The starting design was a 125-residue nanobody modelled against a RelE/ParE family toxin from a type II toxin-antitoxin system.

Target: MFHLLIEQEQVDKINSFDEKSRRITKEKLLSLRENPYPGKRGDKEKLCLKDGYVLYRLHIGRTWTAFYRIYDEDKAVKILDVMPIEQAHKKYGHFRSFSE

Starting nanobody: EVQLVESGGGLVQPGGSLRLSCAASGFTVSRYTIAWFRQAPGKEREGVSGILGGGLFTYYADSVKGRFTISSDNAKNTVYLQMNSLRPEDTAVYYCARSDKLLLDSLYERLYDYWGKGTLVTVSS

Here is the predicted structure of the unmutated complex.
């Protein structure tokens, strides 16, 4: 299983969510322990950024998106950002155009 | 200075209950991952339970799920471990620890950086 780490600002942000959003976010983030890589479900995506930097995206319900990195050698996942889907598209949308 | 002080250990009969306290100073417990570990005589130290974000994430070793509950009182800067339905195999020195990493579910002791001195729990008839 992968060890999950999170940025402090995201802990504070998730704590500020309404109860339903907090519960769904917690469940989805914890699912990354078993398999953080994209698969048949379509809820996870690999994003290839400039200079080959790799970032992953997890859909949380219909409202939220989490961005994370995988450190496979350490068997670790670091959750970097959790935001509404609209903000995610604005901030990271142009990086999805190329995954090769 | 970061300090963690455990208390609440003692002698209890099988089936009994105890509540352990981890009083923290030098940092705010709700902003870190805090966990309980235990070491029985002749055994390696093992993870018991952990808490992050003032209770946003809690997790338990399989051996204690349903019997132990971790919680925090942020006003007292203290983390608790409520231990119910105690068994002789729960006999151990219990340690409170803090990680510099914000861990959601890991009980690997090498990921924890600050440790209390421990409190002894003895479960015996």
């Amino acid at each position: 299983m992968f060890h999950l780490l999170i940025e402090q600002e995201q802990v504070d942000k998730i704590n500020s969510f309404d109860e339903k959003s907090r519960r769904i976010t917690k469940e989805k983030l914890l699912s990354l322990r078993e398999n953080p890589y994209p698969g048949k479900r379509g809820d996870k995506e690999k994003l290839c950024l400039k200079d080959g930097y790799v970032l992953y995206r997890l859909h949380i319900g219909r409202t939220w998106t989490a961005f994370y990195r995988i450190y496979d050698e350490d068997k670790a996942v670091k959750i970097l950002d959790v935001m509404p889907i609209e903000q995610a598209h604005k901030k990271y949308g142009h990086f999805r155009s190329f995954s090769e | 200075e970061v300090q963690l002080v455990e208390s609440g250990g003692g002698l209890v009969q099988p089936g009994g209950s105890l509540r352990l306290s981890c009083a923290a100073s030098g940092f705010t417990v709700s902003r870190y991952t805090i966990a309980w570990f235990r070491q029985a005589p002749g055994k390696e130290r093992e993870g018991v339970s952990g808490i992050l974000g003032g209770g946003l994430f809690t997790y338990y070793a399989d051996s204690v799920k349903g019997r132990f509950t971790i919680s925090s009182d942020n006003a007292k800067n203290t983390v608790y471990l409520q231990m119910n339905s105690l068994r002789p195999e729960d006999t151990a020195v219990y340690y409170c620890a803090r990680s510099d990493k914000l861990l959601l579910d890991s009980l690997y002791e090498r990921l924890y950086d600050y440790w209390g001195k421990g409190t002894l729990v003895t479960v015996s008839s």

Residues are numbered sequentially along each chain, not by an antibody scheme. The nanobody's CDR3 lay along the target's first strand, with its L102 and L104 forming backbone hydrogen bonds to target I6 and L4. CDR2 rested against the neighbouring helices, and R31 in CDR1 paired with target D12. All structures and binding changes here are computer predictions, not laboratory observations.

## Design 1: position 104

The mutation L104→M changed a CDR3 leucine that packed against target L4, L5, I6 and L30. The modelled interaction stayed about the same, so leucine was retained. Methionine preserved the backbone pairing and the packing on L4 and I6 but left L5 and L30, while binder D105 gained a hydrogen bond to the L4 backbone.

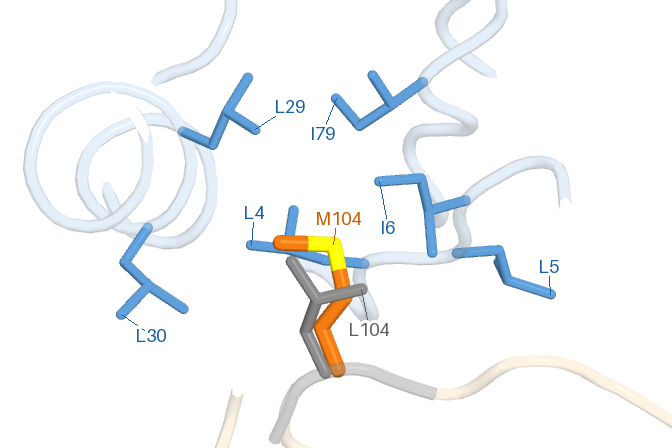
L104→M near target L4, L5, I6 and L30, with the old side chain gray, the new one orange and target residues blue. Here and below, any dashes link polar atoms that lie close in one sampled model; the discussion ignores those that don't recur across predictions.

## Design 2: all three loops

R31→I/F57→Y/L102→Q/D105→E altered residues touching, respectively, target Q8 and D12, K26 and L30, I6 and Q8, and R33. The predicted interaction became much weaker, with no reliable binding pose. Isoleucine cannot replace arginine's salt bridge, but no single mutation could be blamed.

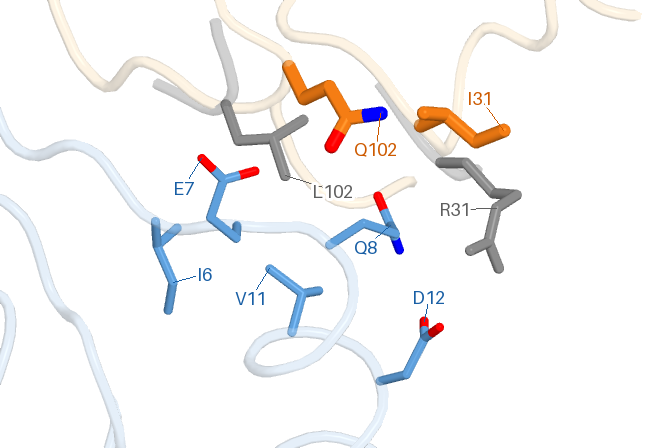
L102→Q and R31→I beside target I6, Q8 and D12.

## Design 3: position 105

D105→N removed the charge from a CDR3 residue that formed a salt bridge with target R33. The modelled interaction grew far stronger, making this the best design so far. Asparagine left R33, packed on target L4 and hydrogen-bonded to the backbone of F2 and L4. Its amide can donate hydrogen bonds, unlike a charged aspartate, which probably suited the exposed strand edge.

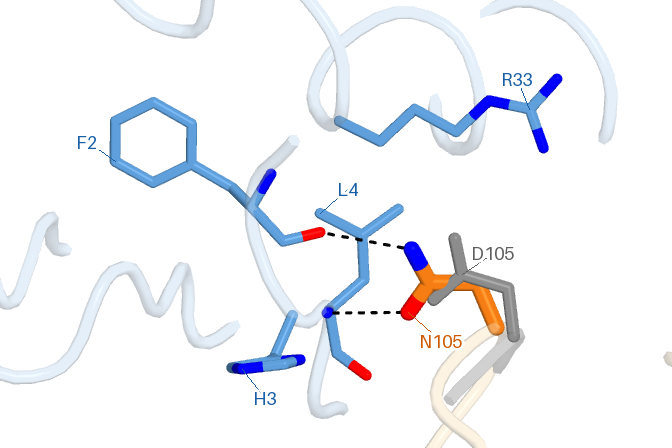
D105→N with target F2, H3, L4 and R33.

## Design 4: position 106

With N105 in place, S106→E replaced a CDR3 serine that packed against and hydrogen-bonded to target H3. A much weaker modelled interaction followed, and the complex could not be placed with confidence. Glutamate may have been too long for the space, or its charge unwelcome.

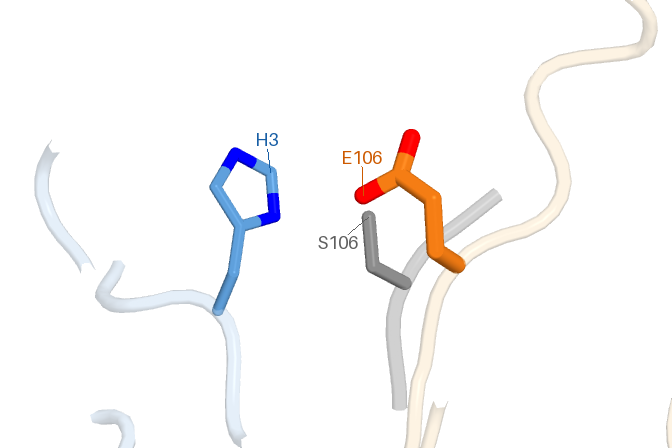
S106→E next to target H3.

## Design 5: CDR1, CDR2 and position 106

R31→I/L52→R/G53→Y/S106→N changed the partners of target D12 and H3, a leucine grazing target I6 and V11, and a glycine whose backbone bonded to target N15. The computed interaction weakened sharply, leaving no trustworthy pose. Added bulk in CDR2 was one possible cause among several.

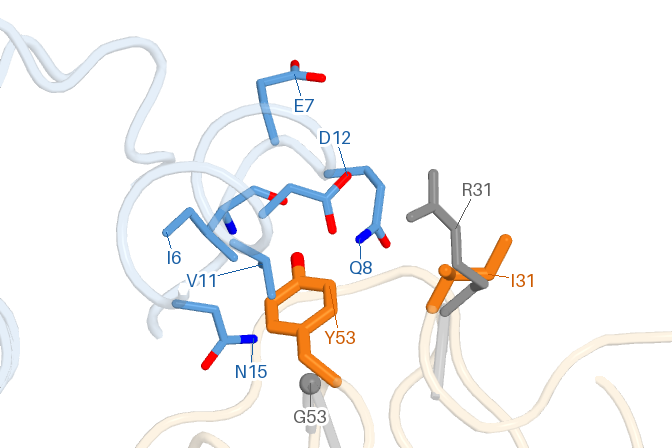
G53→Y and R31→I, laid onto the earlier design's pose, near target Q8, V11, D12 and N15.

## Design 6: CDR2 and CDR3

In G53→A/F57→L/L103→H/L111→G, the original residues met target N15, K26 and L30, L5, and H3, respectively. Again the modelled interaction was far weaker and the pose uncertain. Several hydrophobic side chains became smaller or more polar together, so their effects could not be separated.

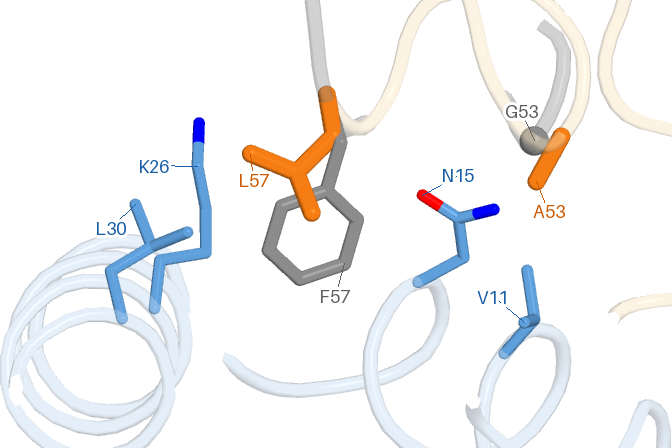
F57→L and G53→A on the earlier design's pose, with target N15, K26 and L30.

## Design 7: position 104 beside asparagine

L104→M was tried again, now beside N105, where the leucine packed on target L4, L5 and I6. This time the modelled interaction strengthened, and the mutation joined the best design so far. Methionine gave up L5 but reached target L29 and L30, while holding L4, I6 and the backbone pairing. Since the same swap had been neutral beside D105, N105 may have positioned the loop so that this flexible chain could reach the helix.

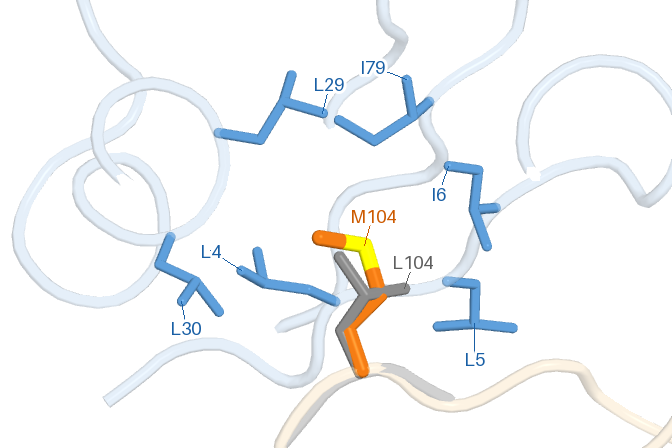
L104→M among target L4, I6, L29 and L30.

## Design 8: position 56

L56→S shortened a CDR2 leucine that lay against target V11, I14, N15, R22 and K26. The predicted interaction got weaker. Serine kept the backbone hydrogen bond to K26 and bonded to N15, but the packing disappeared, as did binder G53's bond to N15. A polar contact apparently could not compensate for uncovering this partly hydrophobic surface.

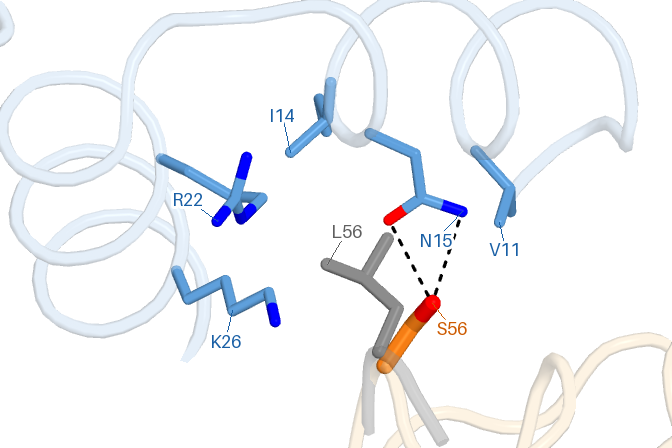
L56→S facing target V11, I14, N15, R22 and K26.

## Design 9: position 112

Y112→W enlarged a CDR3 residue with no stable target contact. The modelled interaction turned out much weaker. Tryptophan made no lasting contact either, but neighbouring binder L111 came away from target H3, suggesting that the larger ring disturbed the loop's shape.

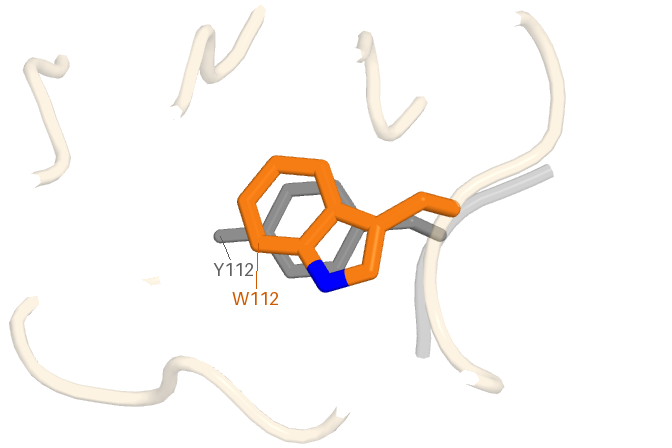
Y112→W, with no target residue close enough to draw.

## Design 10: arginine at 106

S106→R put a long, positive side chain in place of the serine touching target H3. This greatly weakened the computed interaction. Arginine still packed on and bonded to H3, and binder Y108 added a hydrogen bond there, but binder K101 lost target L5 and binder L111 lost H3. Accommodating arginine probably shifted the loop.

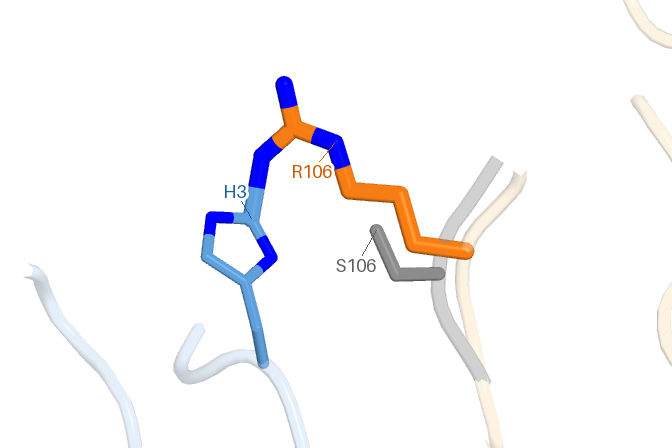
S106→R beside target H3.

## Design 11: position 102

L102→V trimmed the CDR3 residue that paired with the backbone of target I6 and packed on I6 and Q8. The modelled interaction weakened considerably. Valine retained those contacts, yet binder L56 stopped packing on target K26 and binder M104 on target L30. Branching close to the backbone may have nudged the nanobody, though the local contacts offered no explanation.

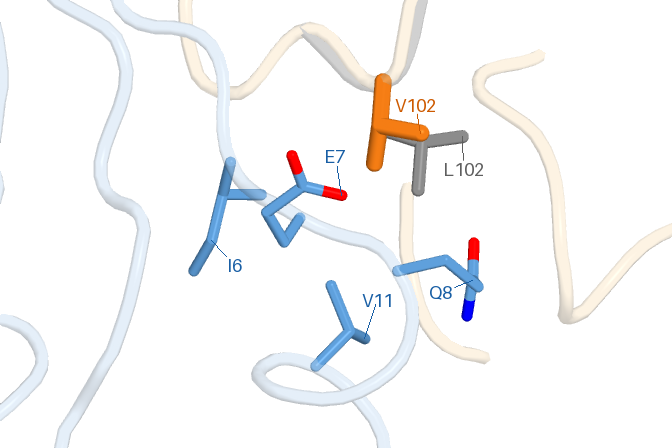
L102→V with target I6, E7, Q8 and V11.

## Design 12: CDR2 and position 103

L52→V/G53→A/F57→M/L103→N changed CDR2 residues near target I6, V11, N15, K26 and L30, plus the leucine covering target L5. The result was a far weaker predicted interaction without a dependable pose. As in design 6, positions 53, 57 and 103 changed together, leaving the cause unresolved.

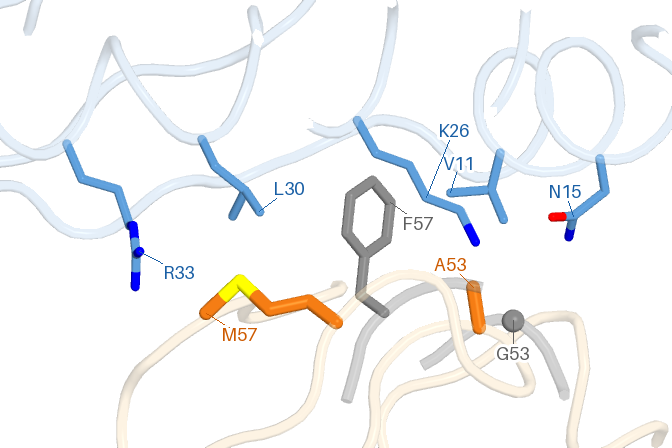
F57→M and G53→A near target N15, K26 and L30.

## Design 13: asparagine at 106

S106→N, now alone, modestly enlarged the serine bonded to target H3. The modelled interaction was much weaker here too. Asparagine kept the H3 contacts, but binder L111 lost its own. With negative, positive and neutral replacements all faring badly, size seemed a likelier problem than charge.

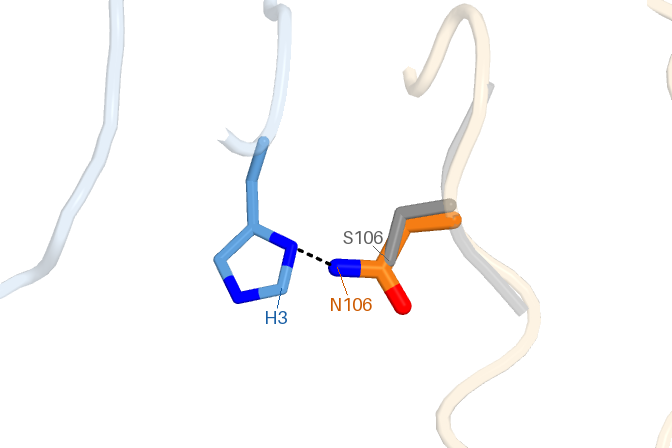
S106→N against target H3.

## Design 14: aromatics and aspartate

L56→F/L102→Y/L103→W/N105→D replaced leucines on the target's helices, on I6 and Q8, and on L5, along with the asparagine bonded to target F2 and L4. The computed interaction became far weaker. Binder Y102 added target E7 and binder D105 regained R33, but D105 lacked the F2 bond and binder F56 no longer reached target N15 or R22. Binder G53, M104 and S106 also lost contacts. Undoing design 3 probably contributed, and the rings may have too.

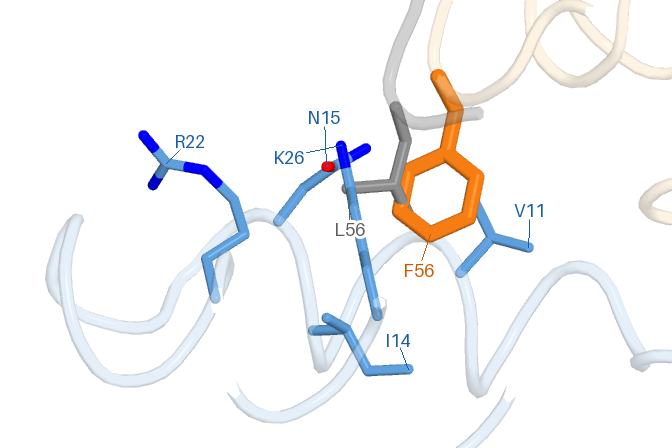
L56→F near target V11, I14, N15, R22 and K26.

## Design 15: positions 56, 57, 101 and 105

L56→Y/F57→T/K101→T/N105→W changed both CDR2 side chains packing on target K26, the lysine on target L5 and the asparagine at the strand edge. The predicted interaction dropped steeply, and no convincing pose emerged. Disturbing the helix and strand contacts together may have left too little to anchor the nanobody.

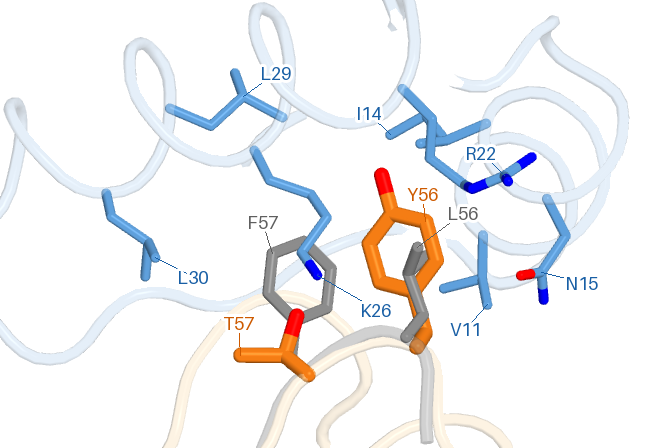
L56→Y and F57→T, superimposed on the earlier design's pose, with target V11, I14, K26 and L30.

## Design 16: tryptophan at 104

M104→W replaced the methionine nestled among target L4, I6, L29 and L30. The modelled interaction was far weaker, with an unreliable pose. A pocket that accepted leucine and methionine probably lacked room for a rigid double ring.

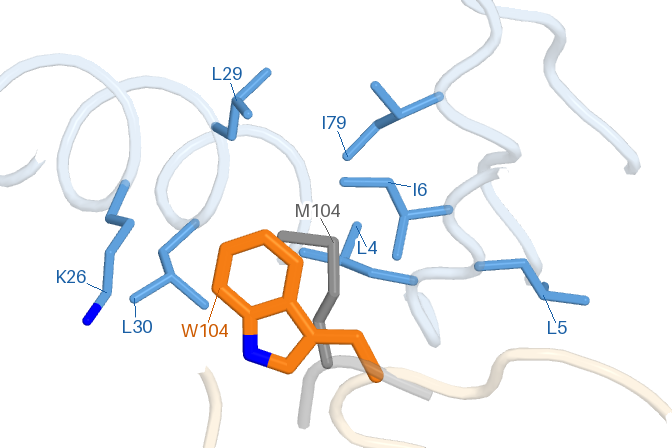
M104→W surrounded by target L4, I6, L29 and L30.

## Design 17: around the interface

Y32→N/I34→V/G54→N/D113→Q changed residues across all three loops, none in steady contact with the target. The modelled interaction got stronger, and all four were carried forward. The new residues made no steady contacts either, although binder L102 now also packed on target E7. The loops may have settled differently, but no individual mutation could be credited.

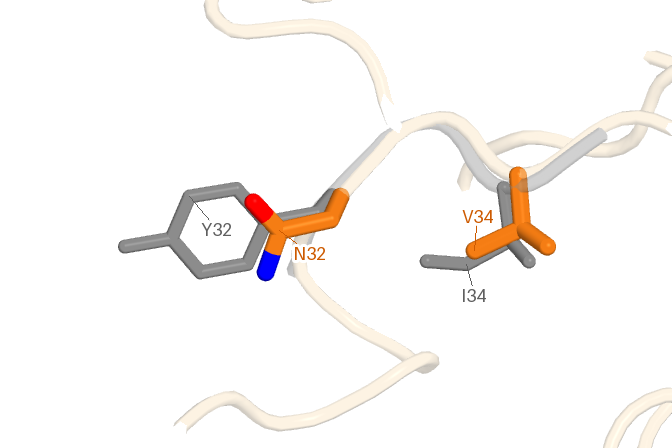
Y32→N and I34→V, with no target residue near enough to show.

## The final design

Design 17 was the best overall, carrying Y32→N/I34→V/G54→N/L104→M/D105→N/D113→Q. Its modelled interaction was far stronger than the starting design's, and its interface was predicted with confidence.

Final nanobody: EVQLVESGGGLVQPGGSLRLSCAASGFTVSRNTVAWFRQAPGKEREGVSGILGNGLFTYYADSVKGRFTISSDNAKNTVYLQMNSLRPEDTAVYYCARSDKLLMNSLYERLYQYWGKGTLVTVSS

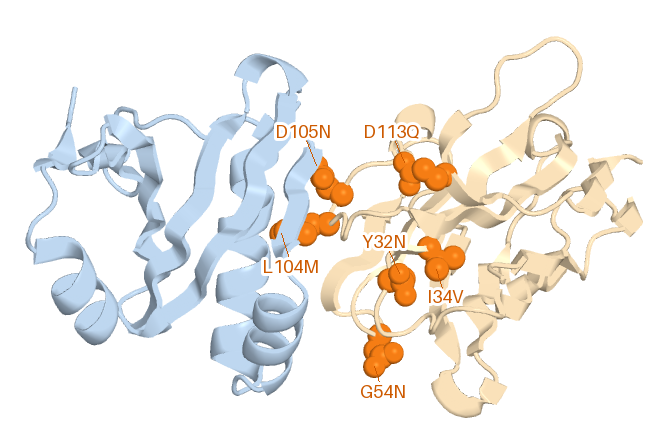
The final complex, with the target pale blue, the binder pale orange and side chains that differ from the start as orange spheres.

## What this target wants

The predictions favor a CDR3 that pairs with the target's backbone at L4 and I6. Along that loop, they prefer leucine to valine at 102, a flexible methionine reaching target L29 and L30 at 104, and a small serine beside target H3 at 106. The largest gain came from asparagine at 105, bonding to the backbone of target F2 and L4 in place of a salt bridge to R33.

On the helices, the predictions favor leucine at binder position 56, covering target V11 and I14. Binder R31, G53, F57, K101 and L103 also carried the interface, but changed only in groups, so their individual needs remain uncertain.

The models argue against larger residues at 106, serine at 56, and tryptophan at 104 or 112. Even a position that does not touch the target, such as 112, can matter, probably by supporting the loop that does.